User: An exposed strand edge has backbone groups that need hydrogen-bond partners, while the greasy side chains beside it need shelter from water. How can a 63-residue minibinder serve both on the acyl-CoA thioester hydrolase of Pseudobacteriovorax antillogorgiicola?

Target sequence: MKSQDSDEHSLGGKDLKTYRYPVEVRFRDTDNLGHINNAVYLTYSENCRTRFCQDVLGISIFGDGERIPLILARVEIDFLAQGFLHHNIYVDCHVSRIGTKSFNQVYEIKTENEILARSTAVLVWYDFDQDKSVPLPDETKEALKAYMFGGDS

Starting binder: HRRRRIRARLTLEDRGGRRHEALFEYEGGKLTIDFVDPRSLYPFSFSDLLVEFVSLFFRRVRS

Modelled complex:
């Protein structure tokens, strides 16, 4: 099925992980002034989220047409600084809340020197055959815990 | 300013003719998007529809 990324040999905050996704900024991401369009930060967050699902949760994003068992219920995003075409950008994400049927992820889109945007997503585990939300699988909750830090706000 | 709160209900039609609806709130540099029926977004291209929604919202607030 899926494997845990976390190492259980240490229980301190140093063993909690942030998942990093490097961003390839494309010319089409920018406007005439060379600024990354604000809406594009959501694309960077989505790409990070998709790879997290594959790498951490073991969910195939390229499978035989099976739907990813998640729906995106809510997005919040703070636009904090302008990004440019030549920035070296990456997304760090972590889990900020694990509920019964949902979890929250936080994304920091940033350079070495500053955070360009910070986003939070509420993701709900969904069974498309039954057409309803269902509890997170135990193995999914365990995988999410390895990336959990910060408070539920 | 942080007192300026802009809210909008936006509807977009995708290439297949399906309608999507989201509630937007913009205040203090933070954008919040609540999807009315988040199942309707999935399994479409998340990125394309989200970018279109956000772009439409910011065009509306500038006008």

Model: The starting binder pairs its third strand with the target's strand from Ala73 to Phe79. The following loop reaches target Ile68, Ile71 and Tyr126, and the binder's helix rests against target Ala39 and Leu42. Every structure and effect on binding here is computed, a model's judgment of the interface rather than a measurement.

User: In the binder's pairing strand, Lys30 forms a salt bridge with target Glu76, and Asp34 forms one with target Arg74. Does a variant with p.Lys30Ile and p.Asp34Thr sacrifice binding strength?

Model: No, predicted strength is preserved, and the start remains the running best. Ile30 still touches target Asp78, while Thr34 only grazes target Ala73 and Arg74. Both salt bridges go, which suggests that they contribute little.

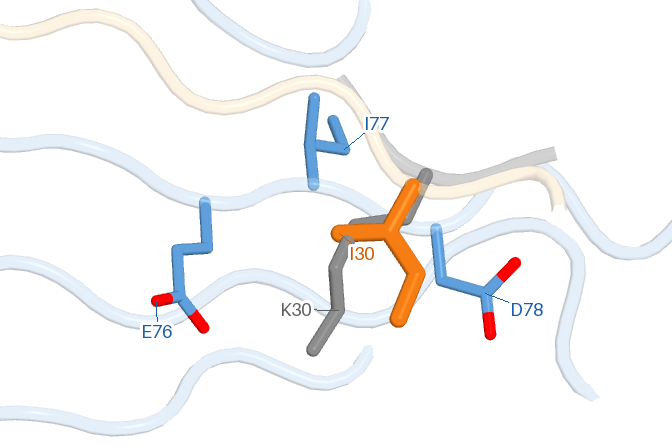
The site of p.Lys30Ile beside target Glu76, Ile77 and Asp78, with the old side chain gray, the new one orange and target residues blue. The close-ups each come from a single predicted structure, whose polar contacts are dashed; a bond that most other predictions lack is treated as absent in the text.

User: Binder loop residue Phe46 lies against target Glu46 and hydrogen-bonds to it through the backbone. Is binding better after p.Lys30Ile with p.Phe46Tyr, or not?

Model: Not better; the prediction is about unchanged, so neither is kept. Ile30 again loses the salt bridge, and Tyr46 hardly reaches target Glu46. Neither original contact appears essential.

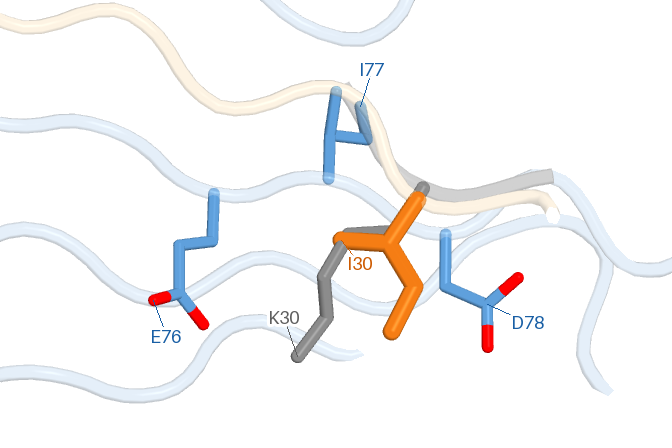
The site of p.Lys30Ile with target Glu76, Ile77 and Asp78.

User: Also in the loop, binder Tyr42 touches target Ile68. Rate p.Asp34Trp, p.Tyr42Met and p.Phe46Lys together: helps, hurts, or neutral?

Model: Neutral in the prediction, so the start stays. Trp34 leans on target Arg74, Met42 moves to target Ile71 and Phe128, and Lys46 forms no salt bridge with target Glu46. Gains and losses may cancel.

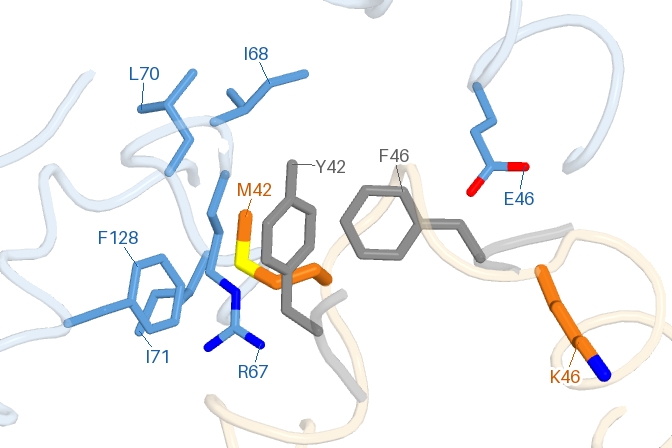
The sites of p.Tyr42Met and p.Phe46Lys near target Glu46, Ile68, Ile71 and Phe128.

User: Binder Gly29 makes a backbone bond with target Phe79, Thr32 touches target Glu76, and Arg39 meets target Tyr126 and Asp131. What do p.Gly29Asn, p.Thr32Ile, p.Arg39Leu and p.Tyr42Gly do to the strength of the complex?

Model: They are predicted to strengthen it, and this variant becomes the running best. Asn29 and Ile32 keep the old contacts, and Gly42 has no lasting one. Leu39 gives up a salt bridge but makes a backbone hydrogen bond with target Leu72. Extending the backbone pairing may help, though no mutation is isolated.

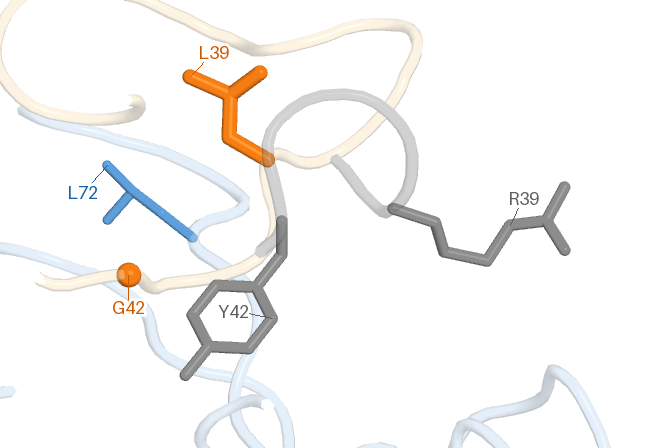
The sites of p.Arg39Leu and p.Tyr42Gly near target Leu72, with the old binder laid onto the new pose.

User: Binder Ser40 now touches target Phe128, Ser45 has no stable contact, and helix residue Val51 brushes target Ala39 and Thr43. Do p.Ser40Arg, p.Ser45Ile and p.Val51Glu sacrifice strength?

Model: No, predicted strength improves, and all three carry forward. Glu51 lies against target Ala39 and Val40 and hydrogen-bonds to target Thr43, plausibly using both its carbon chain and its polar tip. Arg40 loses contact, Ile45 grazes target Glu46, and binder Pro43 settles on target Tyr126 and Phe128. The credit cannot be divided.

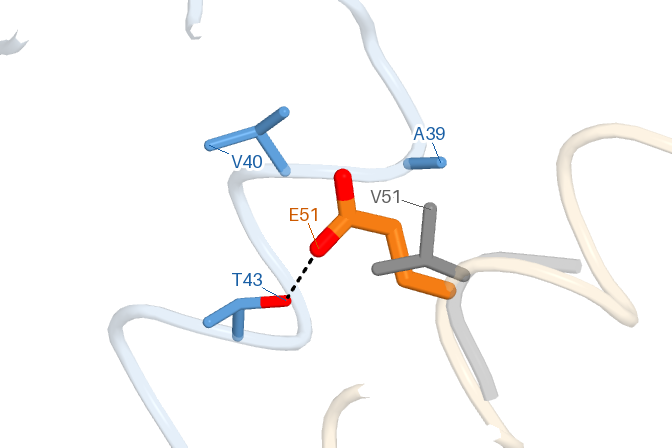
The site of p.Val51Glu with target Ala39, Val40 and Thr43.

User: Binder Phe35 covers target Leu72 and Ala73. Along the helix, Val54 covers target Ala39 and Leu42, and Ser55 skims that alanine. Is binding better after p.Phe35Glu, p.Glu51Met, p.Val54Ala and p.Ser55Ala, or not?

Model: Not. It is predicted to be far worse, and the running best stands. The pose shifts, Glu35 keeps only its backbone bond, Met51 touches target Leu42 without the old hydrogen bond, and both alanines make only faint contact. Losing hydrophobic cover and a polar anchor together probably explains it.

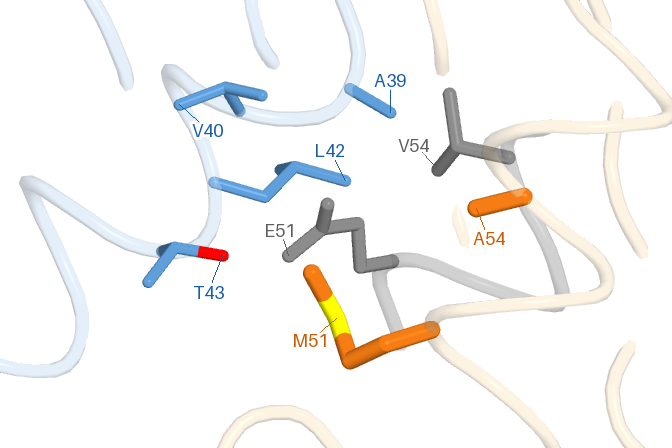
The sites of p.Glu51Met and p.Val54Ala with target Ala39, Val40, Leu42 and Thr43.

User: Binder Phe58, in the helix, touches target Asn38 and Phe79. How do p.Phe35Ser and p.Phe58Tyr rate together?

Model: They hurt badly in the prediction and are dropped. The binder shifts, Ser35 holds target Ala73 but not Leu72, and Tyr58 loses target Phe79. Either lost hydrophobic contact could be responsible.

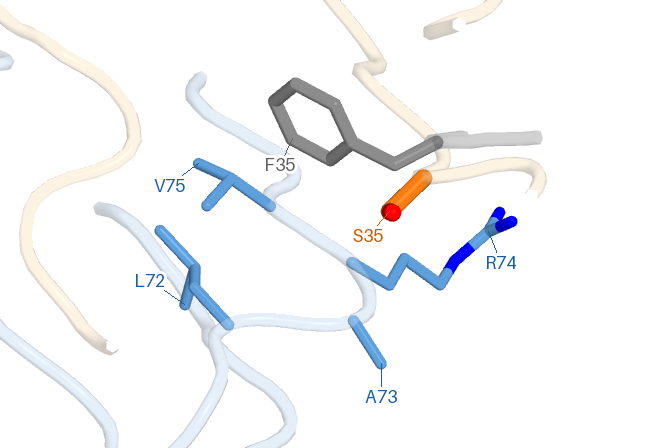
The site of p.Phe35Ser beside the target strand from Leu72 to Val75.

User: In the binder's loop, Leu41 has no lasting contact, while Pro43 rests on target Tyr126 and Phe128. What do p.Leu41Ala and p.Pro43Thr do to the complex?

Model: They strengthen it in the model, giving a new running best. Ala41 remains out of contact, but Thr43 makes a backbone hydrogen bond with target Leu72. Binder Phe44 takes over both aromatic rings, and Leu39 gains target Tyr126. Unlike proline, threonine has a backbone NH to donate, which may favor this arrangement, although the alanine could also contribute.

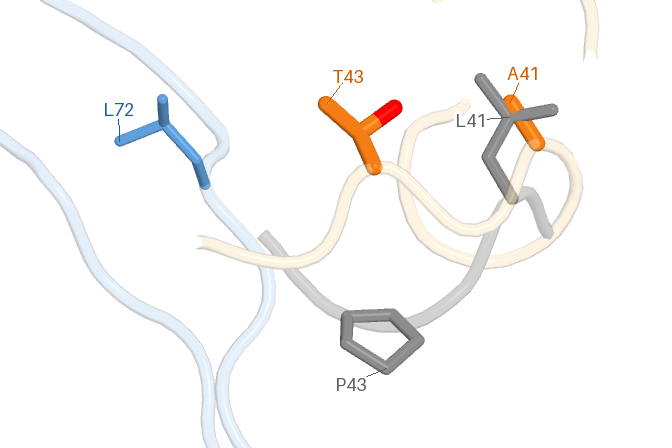
The sites of p.Pro43Thr and p.Leu41Ala near target Leu72, with the old binder laid onto the new pose.

User: Binder Pro38, early in the loop, sits on target Ile71 and Ala73. Does p.Pro38Lys sacrifice strength?

Model: Yes, a large amount is predicted to be lost, so proline stays. Lys38 touches target Ile71 and Tyr126 and forms a salt bridge with target Asp131, but the pose shifts and binder Leu39 loses target Ile71, Tyr126 and Ser133. Proline's rigid ring probably positions its neighbor.

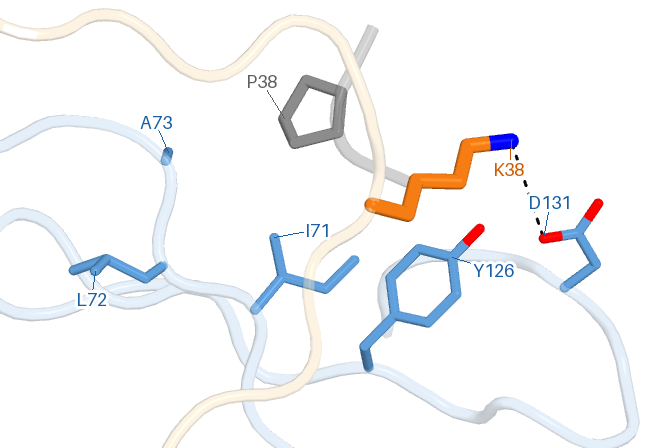
The site of p.Pro38Lys with target Ile71, Ala73, Tyr126 and Asp131.

User: Binder Phe44 covers target Ile71, Tyr126 and Phe128, and helix residue Leu50 touches target Leu42 and Val75. Is binding better after p.Phe35Ile, p.Thr43Tyr, p.Phe44His and p.Leu50Ile, or not?

Model: Not. The prediction is much worse, and none is kept. In a shifted pose, Ile35 loses target Leu72 and Ile50 loses contact. Tyr43 swaps its backbone bond for target Thr50, Ile68 and Leu70, while His44 turns to target Glu66. Binder Ile45 also loses a backbone bond with target Leu70. The new polar contacts seem a poor trade for the lost packing and pairing.

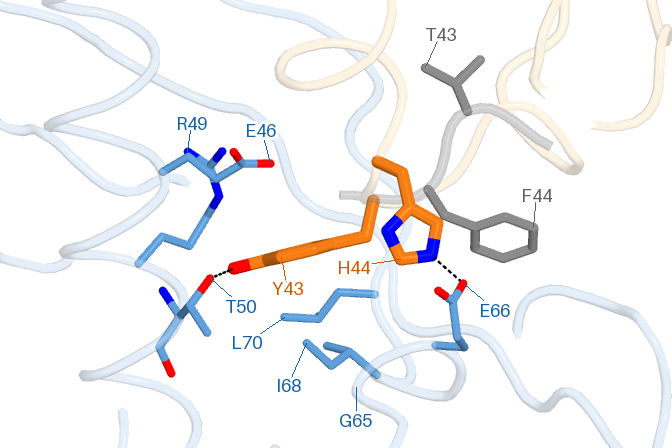
The sites of p.Thr43Tyr and p.Phe44His near target Thr50, Glu66, Ile68 and Leu70, with the old binder laid onto the new pose.

User: Binder Glu51 still touches target Ala39 and Val40 and bonds to target Thr43. Rate p.Glu51Thr: helps, hurts, or neutral?

Model: It hurts greatly in the prediction, so glutamate stays. Thr51 only brushes target Ala39 and Thr43, and the binder's loop loses contacts with target Ile71 and its backbone bond with Leu72. Threonine is polar too, but probably too short to make glutamate's bond.

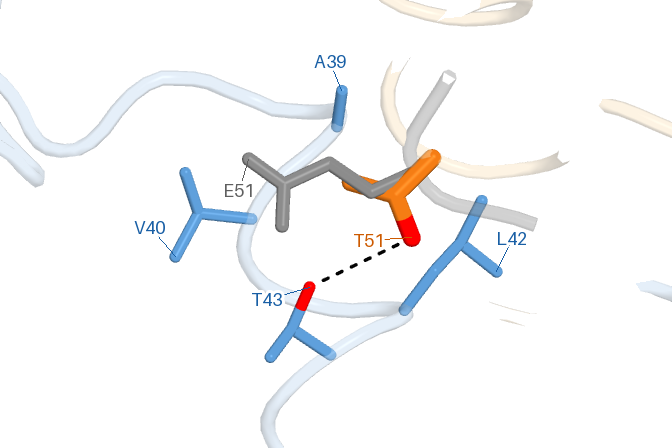
The site of p.Glu51Thr with target Ala39, Val40, Leu42 and Thr43.

User: Binder Asp48 grazes target Glu46, and terminal Ser63 has no stable contact. What do p.Asp34Thr, p.Pro38Lys, p.Asp48Glu and p.Ser63Gln do to the complex?

Model: They weaken it sharply in the model and are discarded. Thr34 hydrogen-bonds to target Arg74, while Glu48 and Gln63 hold nothing steadily. Lys38 again reaches target Asp131 as the pose shifts and binder Leu39 loses its packing. The lysine is the likeliest cause, given its effect alone.

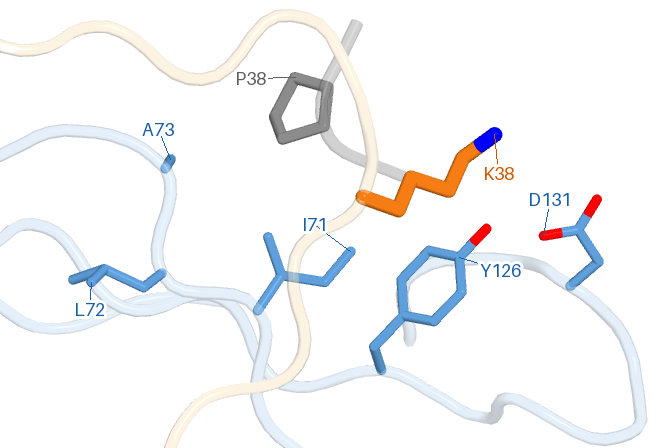
The site of p.Pro38Lys with target Ile71, Ala73, Tyr126 and Asp131.

User: Binder Phe46 now lies against target Thr50, Cys53 and Ile68. Does p.Phe46Thr sacrifice strength?

Model: No, predicted strength improves, and this becomes the running best. Thr46 retains only target Ile68, so the contacts do not explain the gain. A smaller residue may let the loop settle more comfortably.

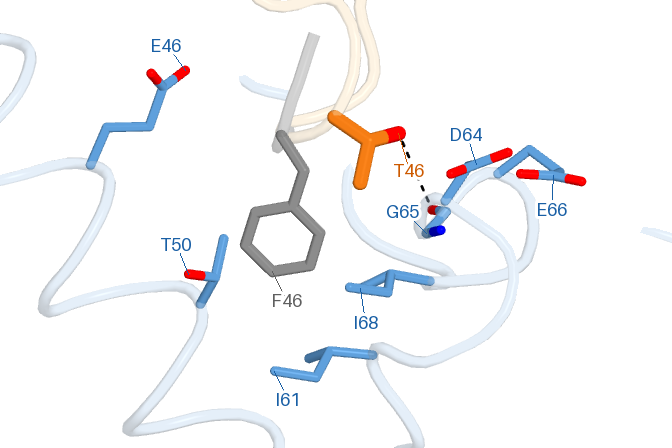
The site of p.Phe46Thr with target Glu46, Thr50 and Ile68.

User: With Thr46 in place, binder Pro38 still covers target Ile71 and Ala73. Is binding better after p.Pro38Lys, or not?

Model: Not. It is predicted to be worse, and proline stays. Lys38 hydrogen-bonds to target Tyr126 and pairs with target Asp131, yet the pose shifts and binder Leu39 loses the same partners. The polar gains apparently cannot repay that.

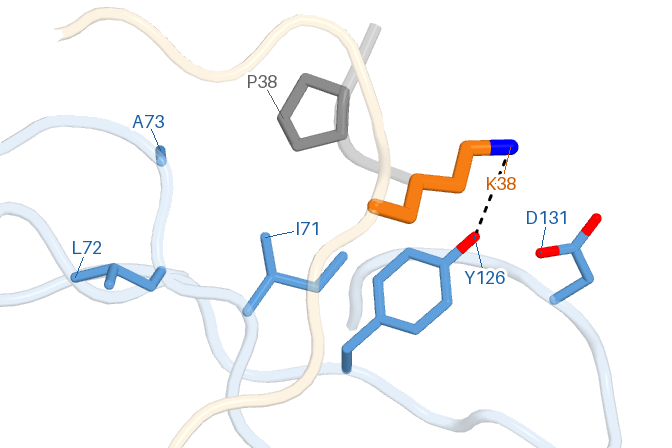
The site of p.Pro38Lys with target Ile71, Ala73, Tyr126 and Asp131.

User: Binder Asp34 retains its salt bridge with target Arg74. How does p.Asp34Thr rate alone?

Model: Neutral by prediction, leaving the running best unchanged. Thr34 hydrogen-bonds to the same arginine, and binder Asn29 adds a bond to the backbone of target Phe79. A negative charge seems optional at position 34.

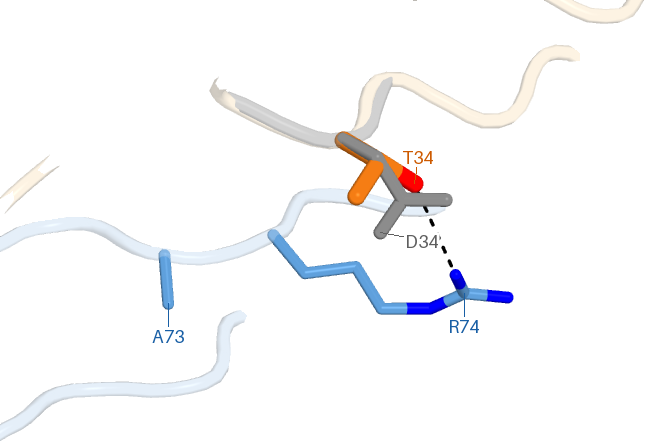
The site of p.Asp34Thr with target Ala73 and Arg74.

User: Binder Lys30 still touches target Glu76 and Asp78, while helix residue Arg62 has no lasting contact. What do p.Lys30Tyr, p.Asp34Glu, p.Pro38Glu and p.Arg62Glu do to the complex?

Model: They are predicted to weaken it severely and are not kept. The model cannot place this binder reliably, so there are no contacts to interpret. Losing Pro38 is a reasonable suspect, but remains a guess.

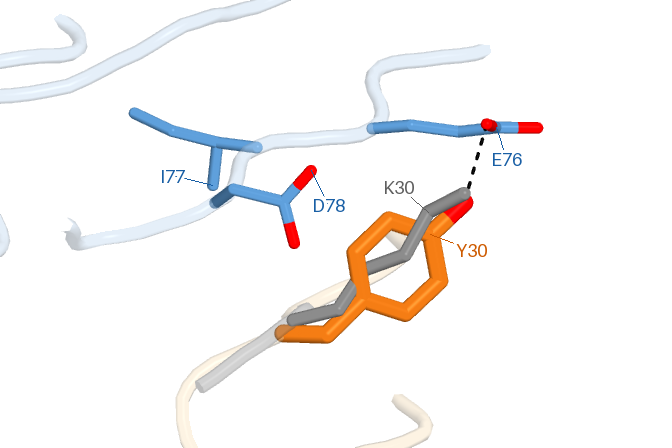
The site of p.Lys30Tyr with target Glu76, Ile77 and Asp78.

User: Binder Leu39 nestles against target Ile71, Tyr126 and Ser133. Do p.Lys30Arg, p.Phe35Asn, p.Leu39Glu and p.Glu51Tyr sacrifice strength?

Model: Yes, the predicted loss is large, and the running best stands. Arg30 forms salt bridges with target Glu76 and Asp78, Asn35 bonds to the backbone of target Leu72, and Glu39 bonds to target Ser133. However, the pose shifts, Glu39 loses target Ile71 and Tyr126, and Tyr51 leaves target Thr43 for Leu42, Glu46 and Leu72. Added polar bonds probably cannot replace the lost anchors.

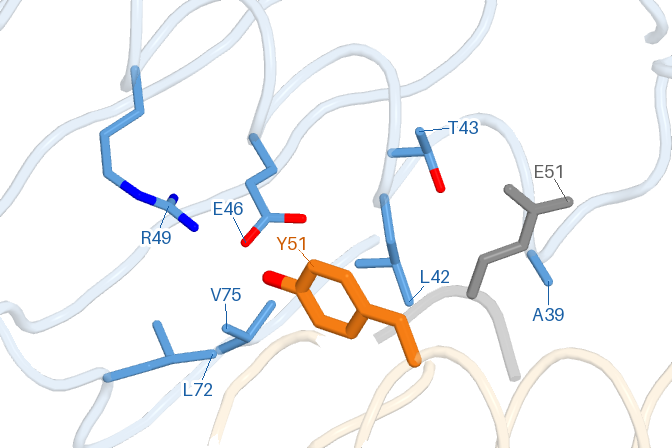
The site of p.Glu51Tyr with target Ala39, Leu42, Thr43, Glu46 and Leu72.

User: Which design is best overall?

Model: The variant that adds p.Phe46Thr, which has a confidently modelled interface and is predicted to bind far better than the start. It also carries p.Gly29Asn, p.Thr32Ile, p.Arg39Leu, p.Ser40Arg, p.Leu41Ala, p.Tyr42Gly, p.Pro43Thr, p.Ser45Ile and p.Val51Glu.

Final sequence: HRRRRIRARLTLEDRGGRRHEALFEYEGNKLIIDFVDPLRAGTFITSDLLEEFVSLFFRRVRS

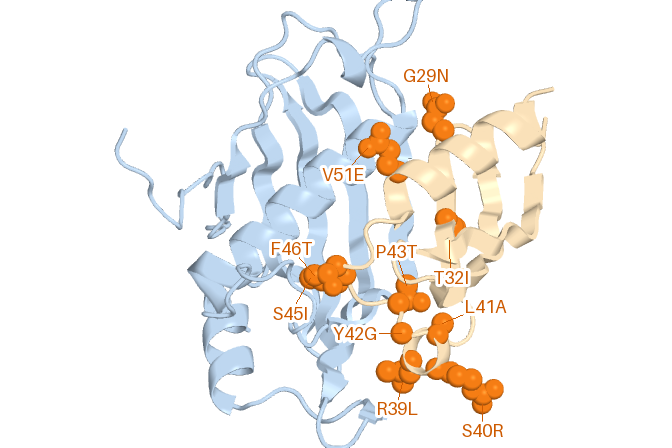
The whole final complex, with the target pale blue, the binder pale orange and side chains that differ from the start shown as orange spheres.

User: What does this target want from a binder?

Model: The predictions favor extended backbone pairing: binder positions 29, 31, 33 and 35 with target Phe79, Ile77, Val75 and Ala73, continued by binder Thr43 and Ile45 with target Leu72 and Leu70.

They also favor hydrophobic cover. Binder Phe35 shields target Leu72, while Pro38, Leu39 and Phe44 cover the patch around target Ile71, Tyr126 and Phe128. From the helix, binder Leu50, Val54 and Phe58 cover target Leu42, Ala39 and Phe79. Single mutations support proline at 38, threonine over phenylalanine at 46, and glutamate at 51, which reaches target Thr43. The other preferences are inferred from contacts and combined changes.

The salt bridges at binder positions 30 and 34 appear dispensable. The predictions disfavor shortening Glu51, replacing Pro38 with lysine, and trading hydrophobic packing for extra polar contacts.